# A nanobody against a VRR-NUC domain-containing protein

The target was a protein containing a VRR-NUC domain, a fold associated with nucleases. The binding site comprised an exposed β-strand, the helices flanking it and nearby loops. Every structure and effect on binding described here was computed, and none was measured.

Target sequence: MTLEQKIQNDIMVAMARHGCTVFRSNAGTVQTKFGTVIKLAPKGWPDITGFRHSDGKIILIEVKNETGKLRKDQIKFQKFIENKPVLYGVCRSVEDAIGLIESN

Starting nanobody: QVQLQESGGGLVQAGDSLRLSCAASGRTSNIFAMGWFRQAPGKEREFVAASQMRNFYADSVKGRFTISRNNAKNTVYLQMNSLKPEDTAVYYCVASVLFDMAAGGDEGYYHYWGQGTQVTVSS

Folding the sequences together gives this model.
Amino acid sequence: MTLEQKIQNDIMVAMARHGCTVFRSNAGTVQTKFGTVIKLAPKGWPDITGFRHSDGKIILIEVKNETGKLRKDQIKFQKFIENKPVLYGVCRSVEDAIGLIESN
Amino acid sequence: QVQLQESGGGLVQAGDSLRLSCAASGRTSNIFAMGWFRQAPGKEREFVAASQMRNFYADSVKGRFTISRNNAKNTVYLQMNSLKPEDTAVYYCVASVLFDMAAGGDEGYYHYWGQGTQVTVSS
């Protein structure tokens, strides 16, 4: 288990305890055993998706370790989402994720 | 879509204090972080302070500079005490719309930059 995977798991547990429903989101494509290509979330989509129970606000969390940076597709997503009424953030700890959902 | 306007720069003597202000206008509701960078003559731009959920400072200014923020006025302040000639620089107000608590010291994190205000500290 990578450090980022551990951080992501810890954030998901914390979100469930702080009035949110969240799930792991995967971007890109997968190929079935029959050769069919299934498209998942668009490129750059964050690692965690969900909503806050109190007001239904969409939660989008990109998980990084302490030095990780957004890739180009993630930067493009961030610019797209920055004017939308959702909670989007880069979170490197449980403390960050709690701060995100409590900041608004 | 955000404009930043600095004020409060000037010429002072070593040991003096100055207070810089920066007012944000435009689509200010999405601003998460505000802060300050500075650039001395012949040097690269460097981080000074940022206000996010907490305040962060460059080591060279800790204990002397205090950042504060008035969200109702969309304004950030930098109180600069015990000024040294080494603090002479153009000070830039910066703002970011991205939630990332670890990125406040990174120049590329900030989406919006002011024109800068000159601070000159004579010995």

Residues are numbered sequentially along each chain, without an antibody numbering scheme. The starting binder relied mainly on CDR3. Its Phe99 hydrogen-bonded backbone to backbone with target Val90 and lay against target Gly89, Asp96, Gly99 and Leu100, while its Asp100 formed a salt bridge with target Arg92. Each candidate was made from, and compared with, the best design so far, called the parent.

## 1. R54K + D100I + M101I

These substitutions were predicted to destabilize binding severely. No reliable pose emerged. In the parent, CDR2's Arg54 had no steady contact, Asp100 paired with target Arg92 and Met101 rested on target Asp96. Isoleucine cannot form a salt bridge, a plausible cause, though no substitution was tested alone.

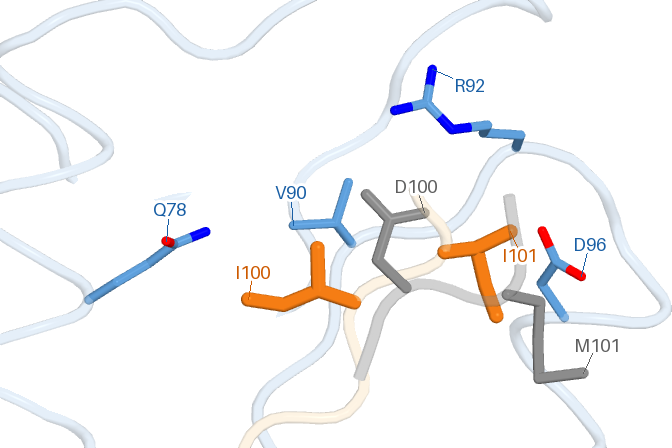
D100I and M101I near target Val90, Arg92 and Asp96, with old side chains gray, new ones orange and target residues blue. Here and below, any dashes link polar atoms that lie close in one sampled model; a bond that most other predictions lack is treated as absent in the text.

## 2. F32Y + F99Y + Y109F

This combination made the binder a better predicted partner and became the parent. Tyr99 kept phenylalanine's contacts, added target Cys91 and hydrogen-bonded to the backbone of target Asp96 and Leu100. CDR1's Tyr32 newly reached target Ser103, while position 109 remained without steady contact.

Elsewhere, binder Arg54 paired with target Asp96, His111 bonded to target Glu82 and Met53 met target Glu95. Binder Asn30 lost its bond to target Glu82, and Leu98 left target Tyr88. Tyr99's hydroxyl probably helped by anchoring the ring to the helix, but credit could not be divided.

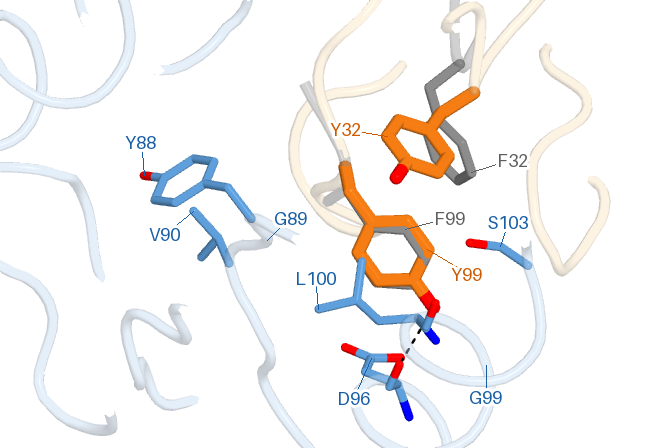
F99Y and F32Y beside target Val90, Asp96, Leu100 and Ser103.

## 3. Y32N + Y99F + A102K

Modelled affinity appeared much lower with these substitutions. Binder Lys102 kept alanine's contact with target Arg92 and added a salt bridge to target Glu66. However, Phe99 lacked tyrosine's bonds to the helix, Asn32 only grazed target Asn104, and Arg54 separated from target Asp96. The new charge pair apparently could not compensate.

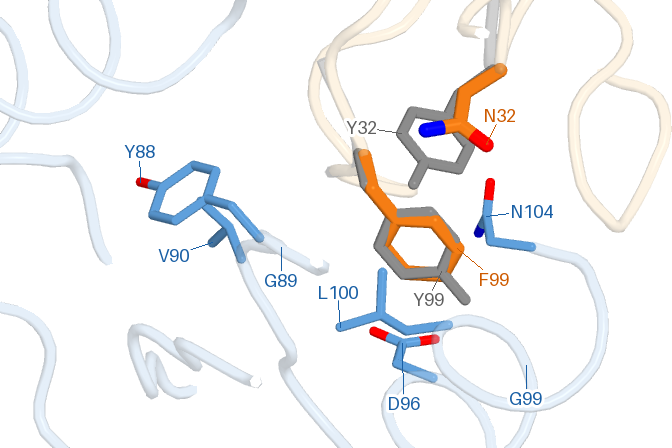
Y99F and Y32N near target Val90, Asp96, Leu100 and Asn104.

## 4. V97A + L98Y

For this CDR3 pair, predicted binding was far lower. The complex could not be modelled with confidence. Binder Val97 had rested on target Glu82 and Leu98 on target Gln78, so shrinking one while enlarging the other may have spoiled the fit against that helix.

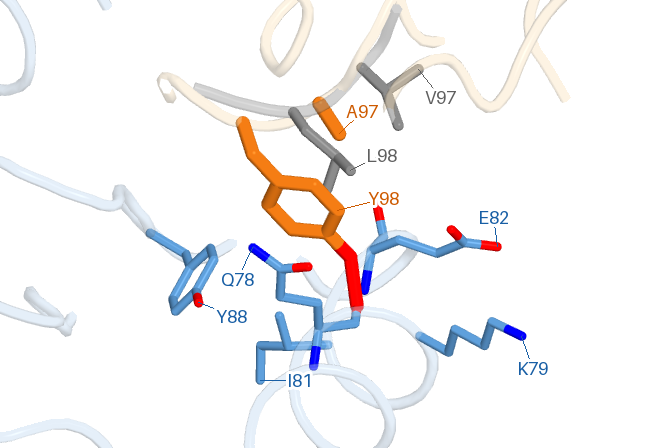
L98Y and V97A facing target Gln78 and Glu82.

## 5. Y32K + R54F + D100Y

Relative to the parent, this candidate sharply lowered expected affinity. Its position on the target was uncertain. It gave up the ring that touched target Ser103, along with the charges that paired binder Arg54 with target Glu95 and Asp96, and binder Asp100 with target Arg92. Any of these losses could have mattered.

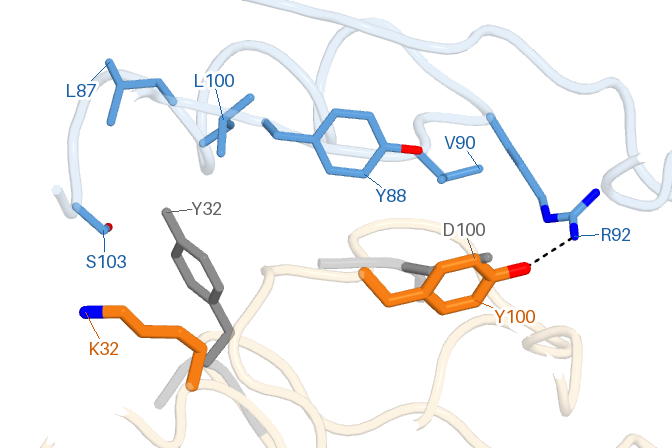
Y32K and D100Y near target Val90, Arg92 and Ser103.

## 6. Y32E + Y99Q

This variant was computed to be strongly destabilizing for binding. No dependable pose was found. Flexible polar side chains replaced both tyrosines, and glutamine probably could not cover target Gly89 and Gly99 as a flat ring had. Glycines leave backbone exposed, a surface well suited to aromatic rings.

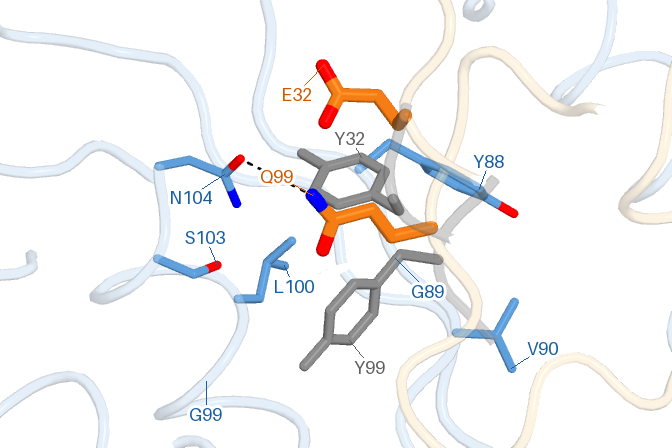
Y99Q and Y32E near target Gly89, Gly99, Leu100 and Ser103.

## 7. Y32F + Y99F

Restoring both phenylalanines made the binder bind worse in the prediction. Phe99 kept the packing and the backbone bond to target Val90, but lost the bonds to the helix. Phe32 touched target Asn104 instead of Ser103, and binder Met53 and Arg54 lost target Glu95 and Asp96, respectively. With only hydroxyls removed, at least one of them evidently contributed.

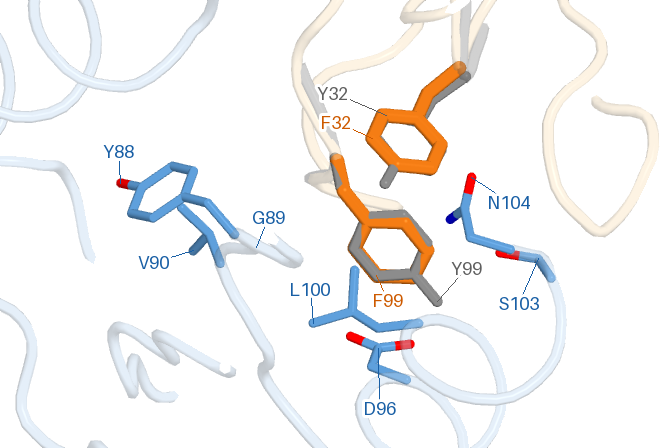
Y99F and Y32F beside target Val90, Asp96, Leu100 and Asn104.

## 8. Y32L + V97G + Y99L

These substitutions seemed to leave predicted affinity far lower. The binder shifted, bringing Leu32 against target Leu87, Tyr88 and Asn104, while Gly97 scarcely reached target Glu82. Binder Leu99 made backbone bonds with target Tyr88 and Val90, but of the ring's packing partners it retained only Leu100. Hydrophobicity without the ring's shape was probably insufficient.

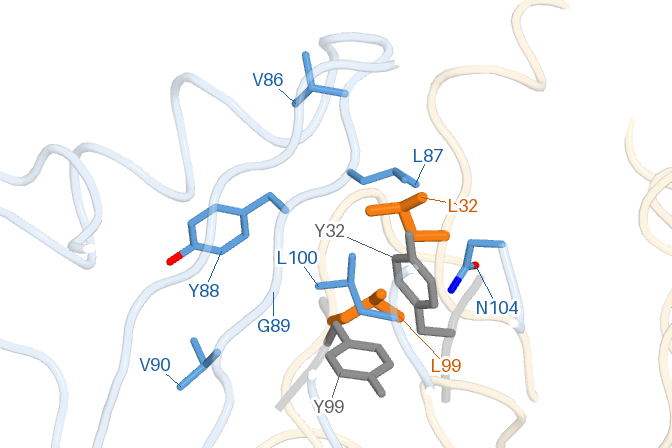
Y99L and Y32L near target Leu87, Tyr88, Val90 and Leu100.

## 9. Y99N + D100G

Computed binding fell steeply for this pair. No convincing complex formed. The substitutions removed both the central ring and the carboxylate facing target Arg92, and glycine may also have loosened the CDR3 segment lying along the target strand.

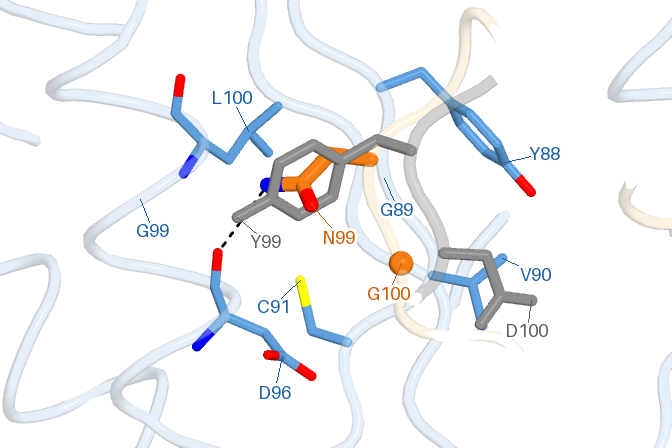
Y99N and D100G near target Gly89, Val90 and Asp96.

## 10. Y32V + Y99N + M101L

Against the parent, these changes greatly reduced predicted affinity. The pose was again unresolved. Binder Asp100 remained this time, but both tyrosines were gone and leucine replaced the methionine beside target Asp96. Small, polar Asn99, shared with candidate 9, was a likely liability.

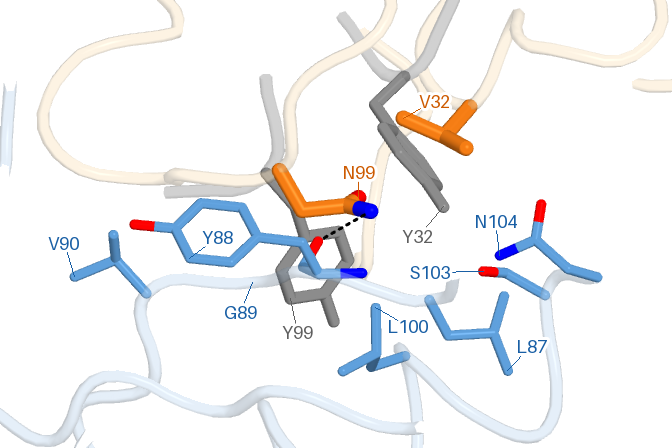
Y99N and Y32V near target Gly89, Val90, Leu100 and Ser103.

## 11. L98Y + Y99F

This variant was roughly neutral for predicted binding, and the parent was retained. Binder Tyr98 kept contact with target Gln78 and hydrogen-bonded to target Glu82, which Val97 no longer touched. Phe99 packed as before without bonding to the helix, so gain and loss may have cancelled. Tolerance of Tyr98 here cast suspicion on V97A in candidate 4.

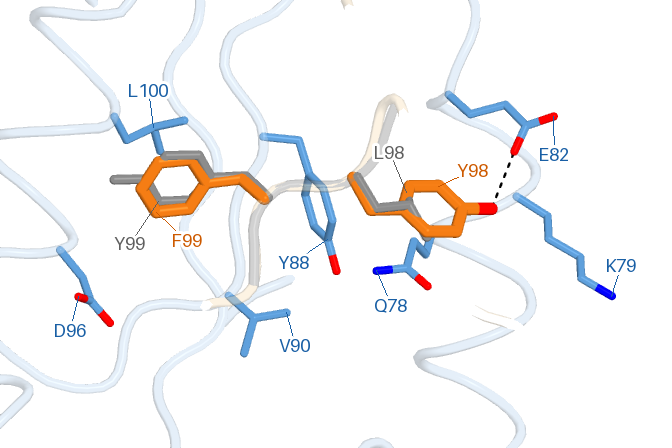
Y99F and L98Y beside target Gln78, Glu82, Val90 and Asp96.

## 12. N30Y + L98S

The binder was expected to bind much worse with this pair. In CDR1, Asn30 had only brushed target Glu82, and Tyr30 did no more at target Asn83. Binder Ser98 largely lost leucine's contact with target Gln78, suggesting that it was too short.

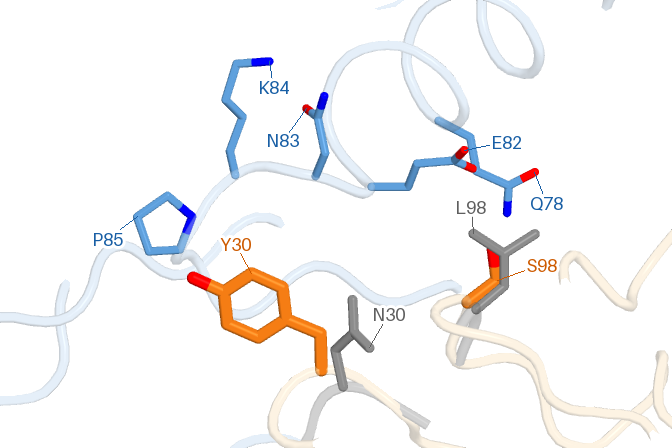
L98S and N30Y near target Gln78, Glu82 and Asn83.

## 13. Y99I + D100V

Predicted affinity appeared to end up far lower here. No trustworthy pose was obtained. Although β-branched residues suit strands, they could supply neither the binder's flat ring over the target glycines nor its charge opposite target Arg92.

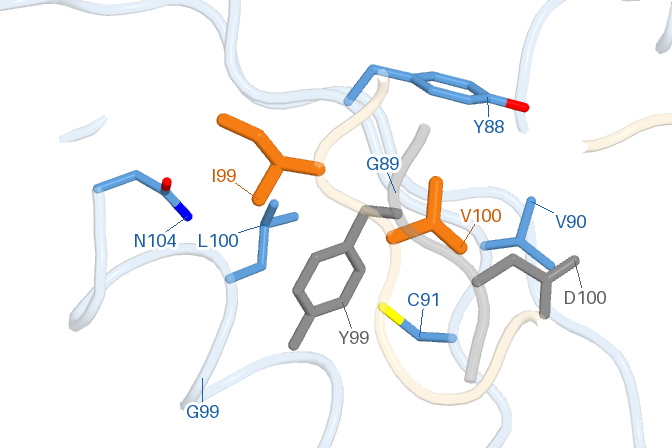
Y99I and D100V near target Gly89, Val90 and Gly99.

## 14. L98D + Y99F + H111N

For this candidate, modelled binding was much lower. The binder could not be placed reliably. Phe99 had been tolerated in candidate 11, which pointed toward the other substitutions. Asp98 would bring negative charge near target Glu82, while H111N replaced a CDR3 residue that hydrogen-bonded to that glutamate.

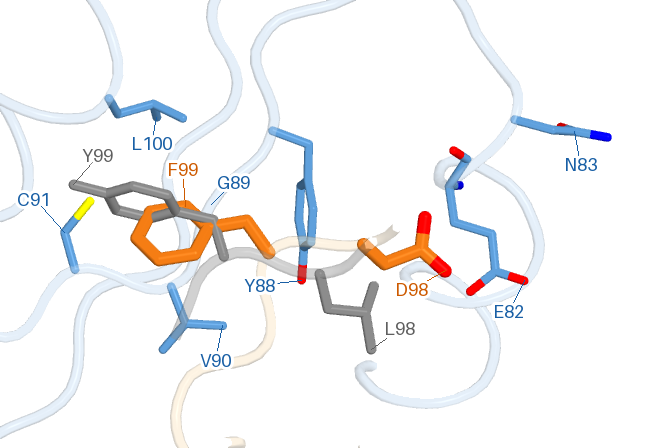
Y99F and L98D, laid onto the parent's pose, near target Glu82, Tyr88 and Val90.

## 15. N30R + L98R

Compared with the parent, this pair raised predicted affinity, and it was carried forward as the new parent. Binder Arg98 preserved the packing on target Gln78 and added a salt bridge to Glu82. Binder Arg30 hydrogen-bonded to the backbone of target Glu82 and Lys84, where asparagine had made only glancing contact. Met53 lost target Glu95.

Arginine's long arm and guanidinium group plausibly suited both the carboxylate and the exposed carbonyls at the helix end, though neither substitution was isolated.

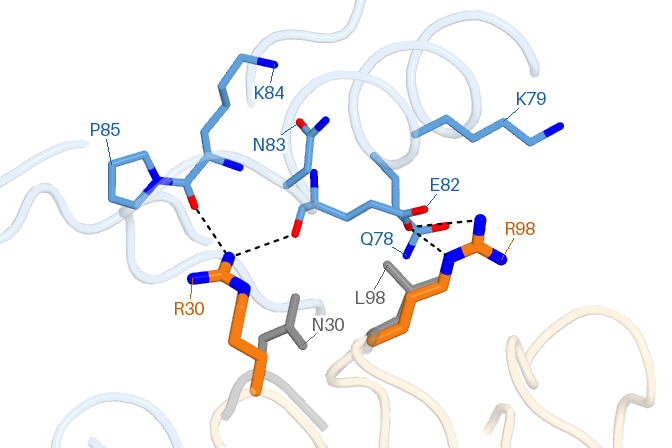
L98R and N30R beside target Gln78, Glu82 and Lys84.

## 16. M53G + G104A + G108E

These substitutions were predicted to destabilize binding. Binder Met53 had lain against target Gly99, and glycine lost that contact. CDR3 positions 104 and 108 made no steady contact before or after, making CDR2 the likelier cause, although effects on loop shape remained possible.

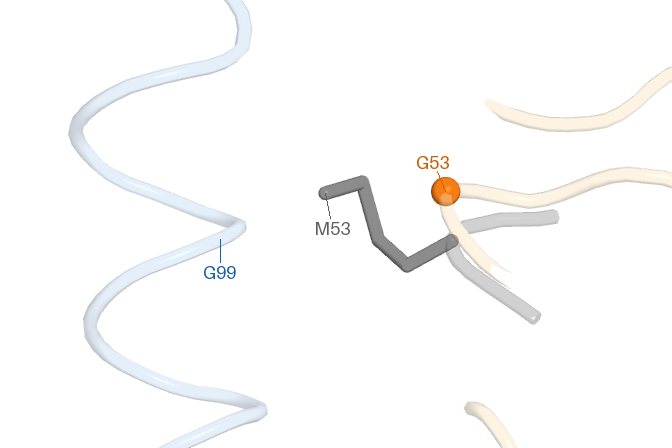
M53G opposite target Gly99.

## 17. M53G + A102K

This pair made the binder a poorer predicted partner. Binder Lys102 again formed a salt bridge with target Glu66, while Gly53 again lost target Gly99. The repeated decline with M53G suggested that methionine's packing mattered, although lysine beside the positive target Arg92 might also have carried a cost.

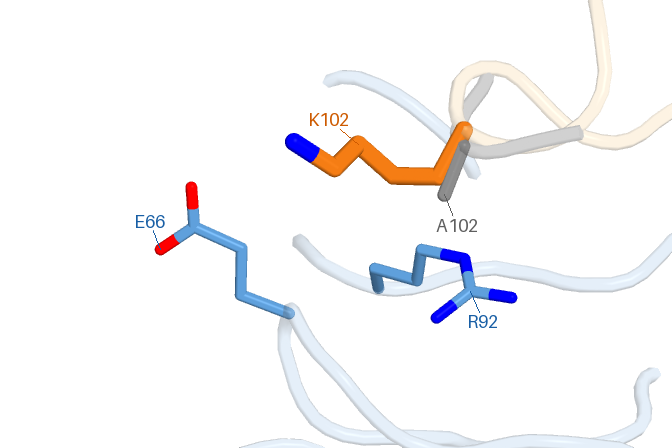
A102K beside target Glu66 and Arg92.

## 18. R30Y + R98K

Replacing these arginines appeared to leave computed affinity lower. Binder Tyr30 lost the backbone hydrogen bonds and only skimmed target Lys84 and Pro85. Binder Lys98 still lay against target Gln78 but made no salt bridge with Glu82, suggesting that positive charge alone did not reproduce arginine's reach and geometry.

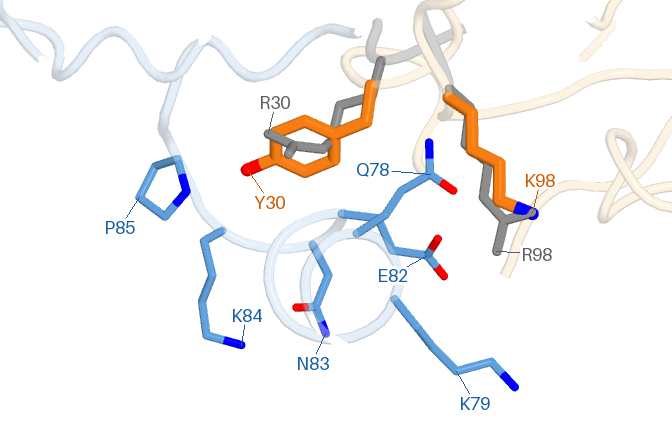
R30Y and R98K near target Gln78, Glu82, Lys84 and Pro85.

## What the predictions favored

Candidate 15 was the best design, carrying N30R + F32Y + L98R + F99Y + Y109F. It was predicted to bind better than the starting nanobody, with a confidently modelled interface.

Final nanobody: QVQLQESGGGLVQAGDSLRLSCAASGRTSRIYAMGWFRQAPGKEREFVAASQMRNFYADSVKGRFTISRNNAKNTVYLQMNSLKPEDTAVYYCVASVRYDMAAGGDEGFYHYWGQGTQVTVSS

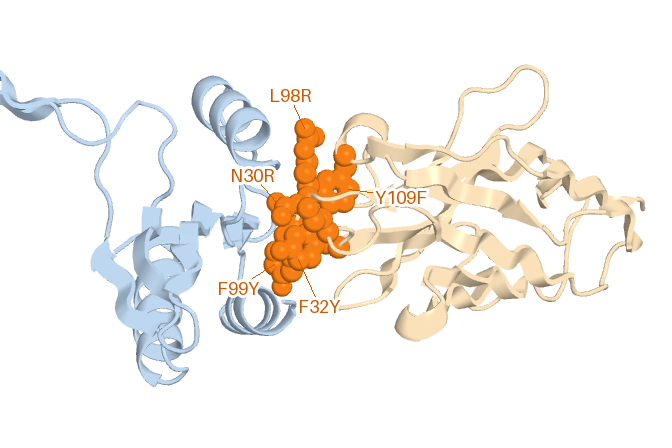
The final complex, with the target pale blue, the binder pale orange and side chains that differ from the start as orange spheres.

The predictions favored an aromatic ring at binder position 99, preferably tyrosine, lying between the target's strand and helix with its backbone bonded to target Val90. Around it they favored Tyr32 against target Leu100, Ser103 and Asn104, Met53 over target Gly99, and the salt bridges from binder Asp100 to target Arg92 and from binder Arg54 to target Asp96. Around target Glu82, they favored hydrogen-bond donors in binder Arg30, Arg98 and His111, with Val97 providing packing.

Candidates fared worse when they lost the ring at binder position 99 or the acid at 100, shortened 53 or 97, or placed a small or acidic residue at 98. These are the changes to avoid, with the caution that each was tested only alongside others.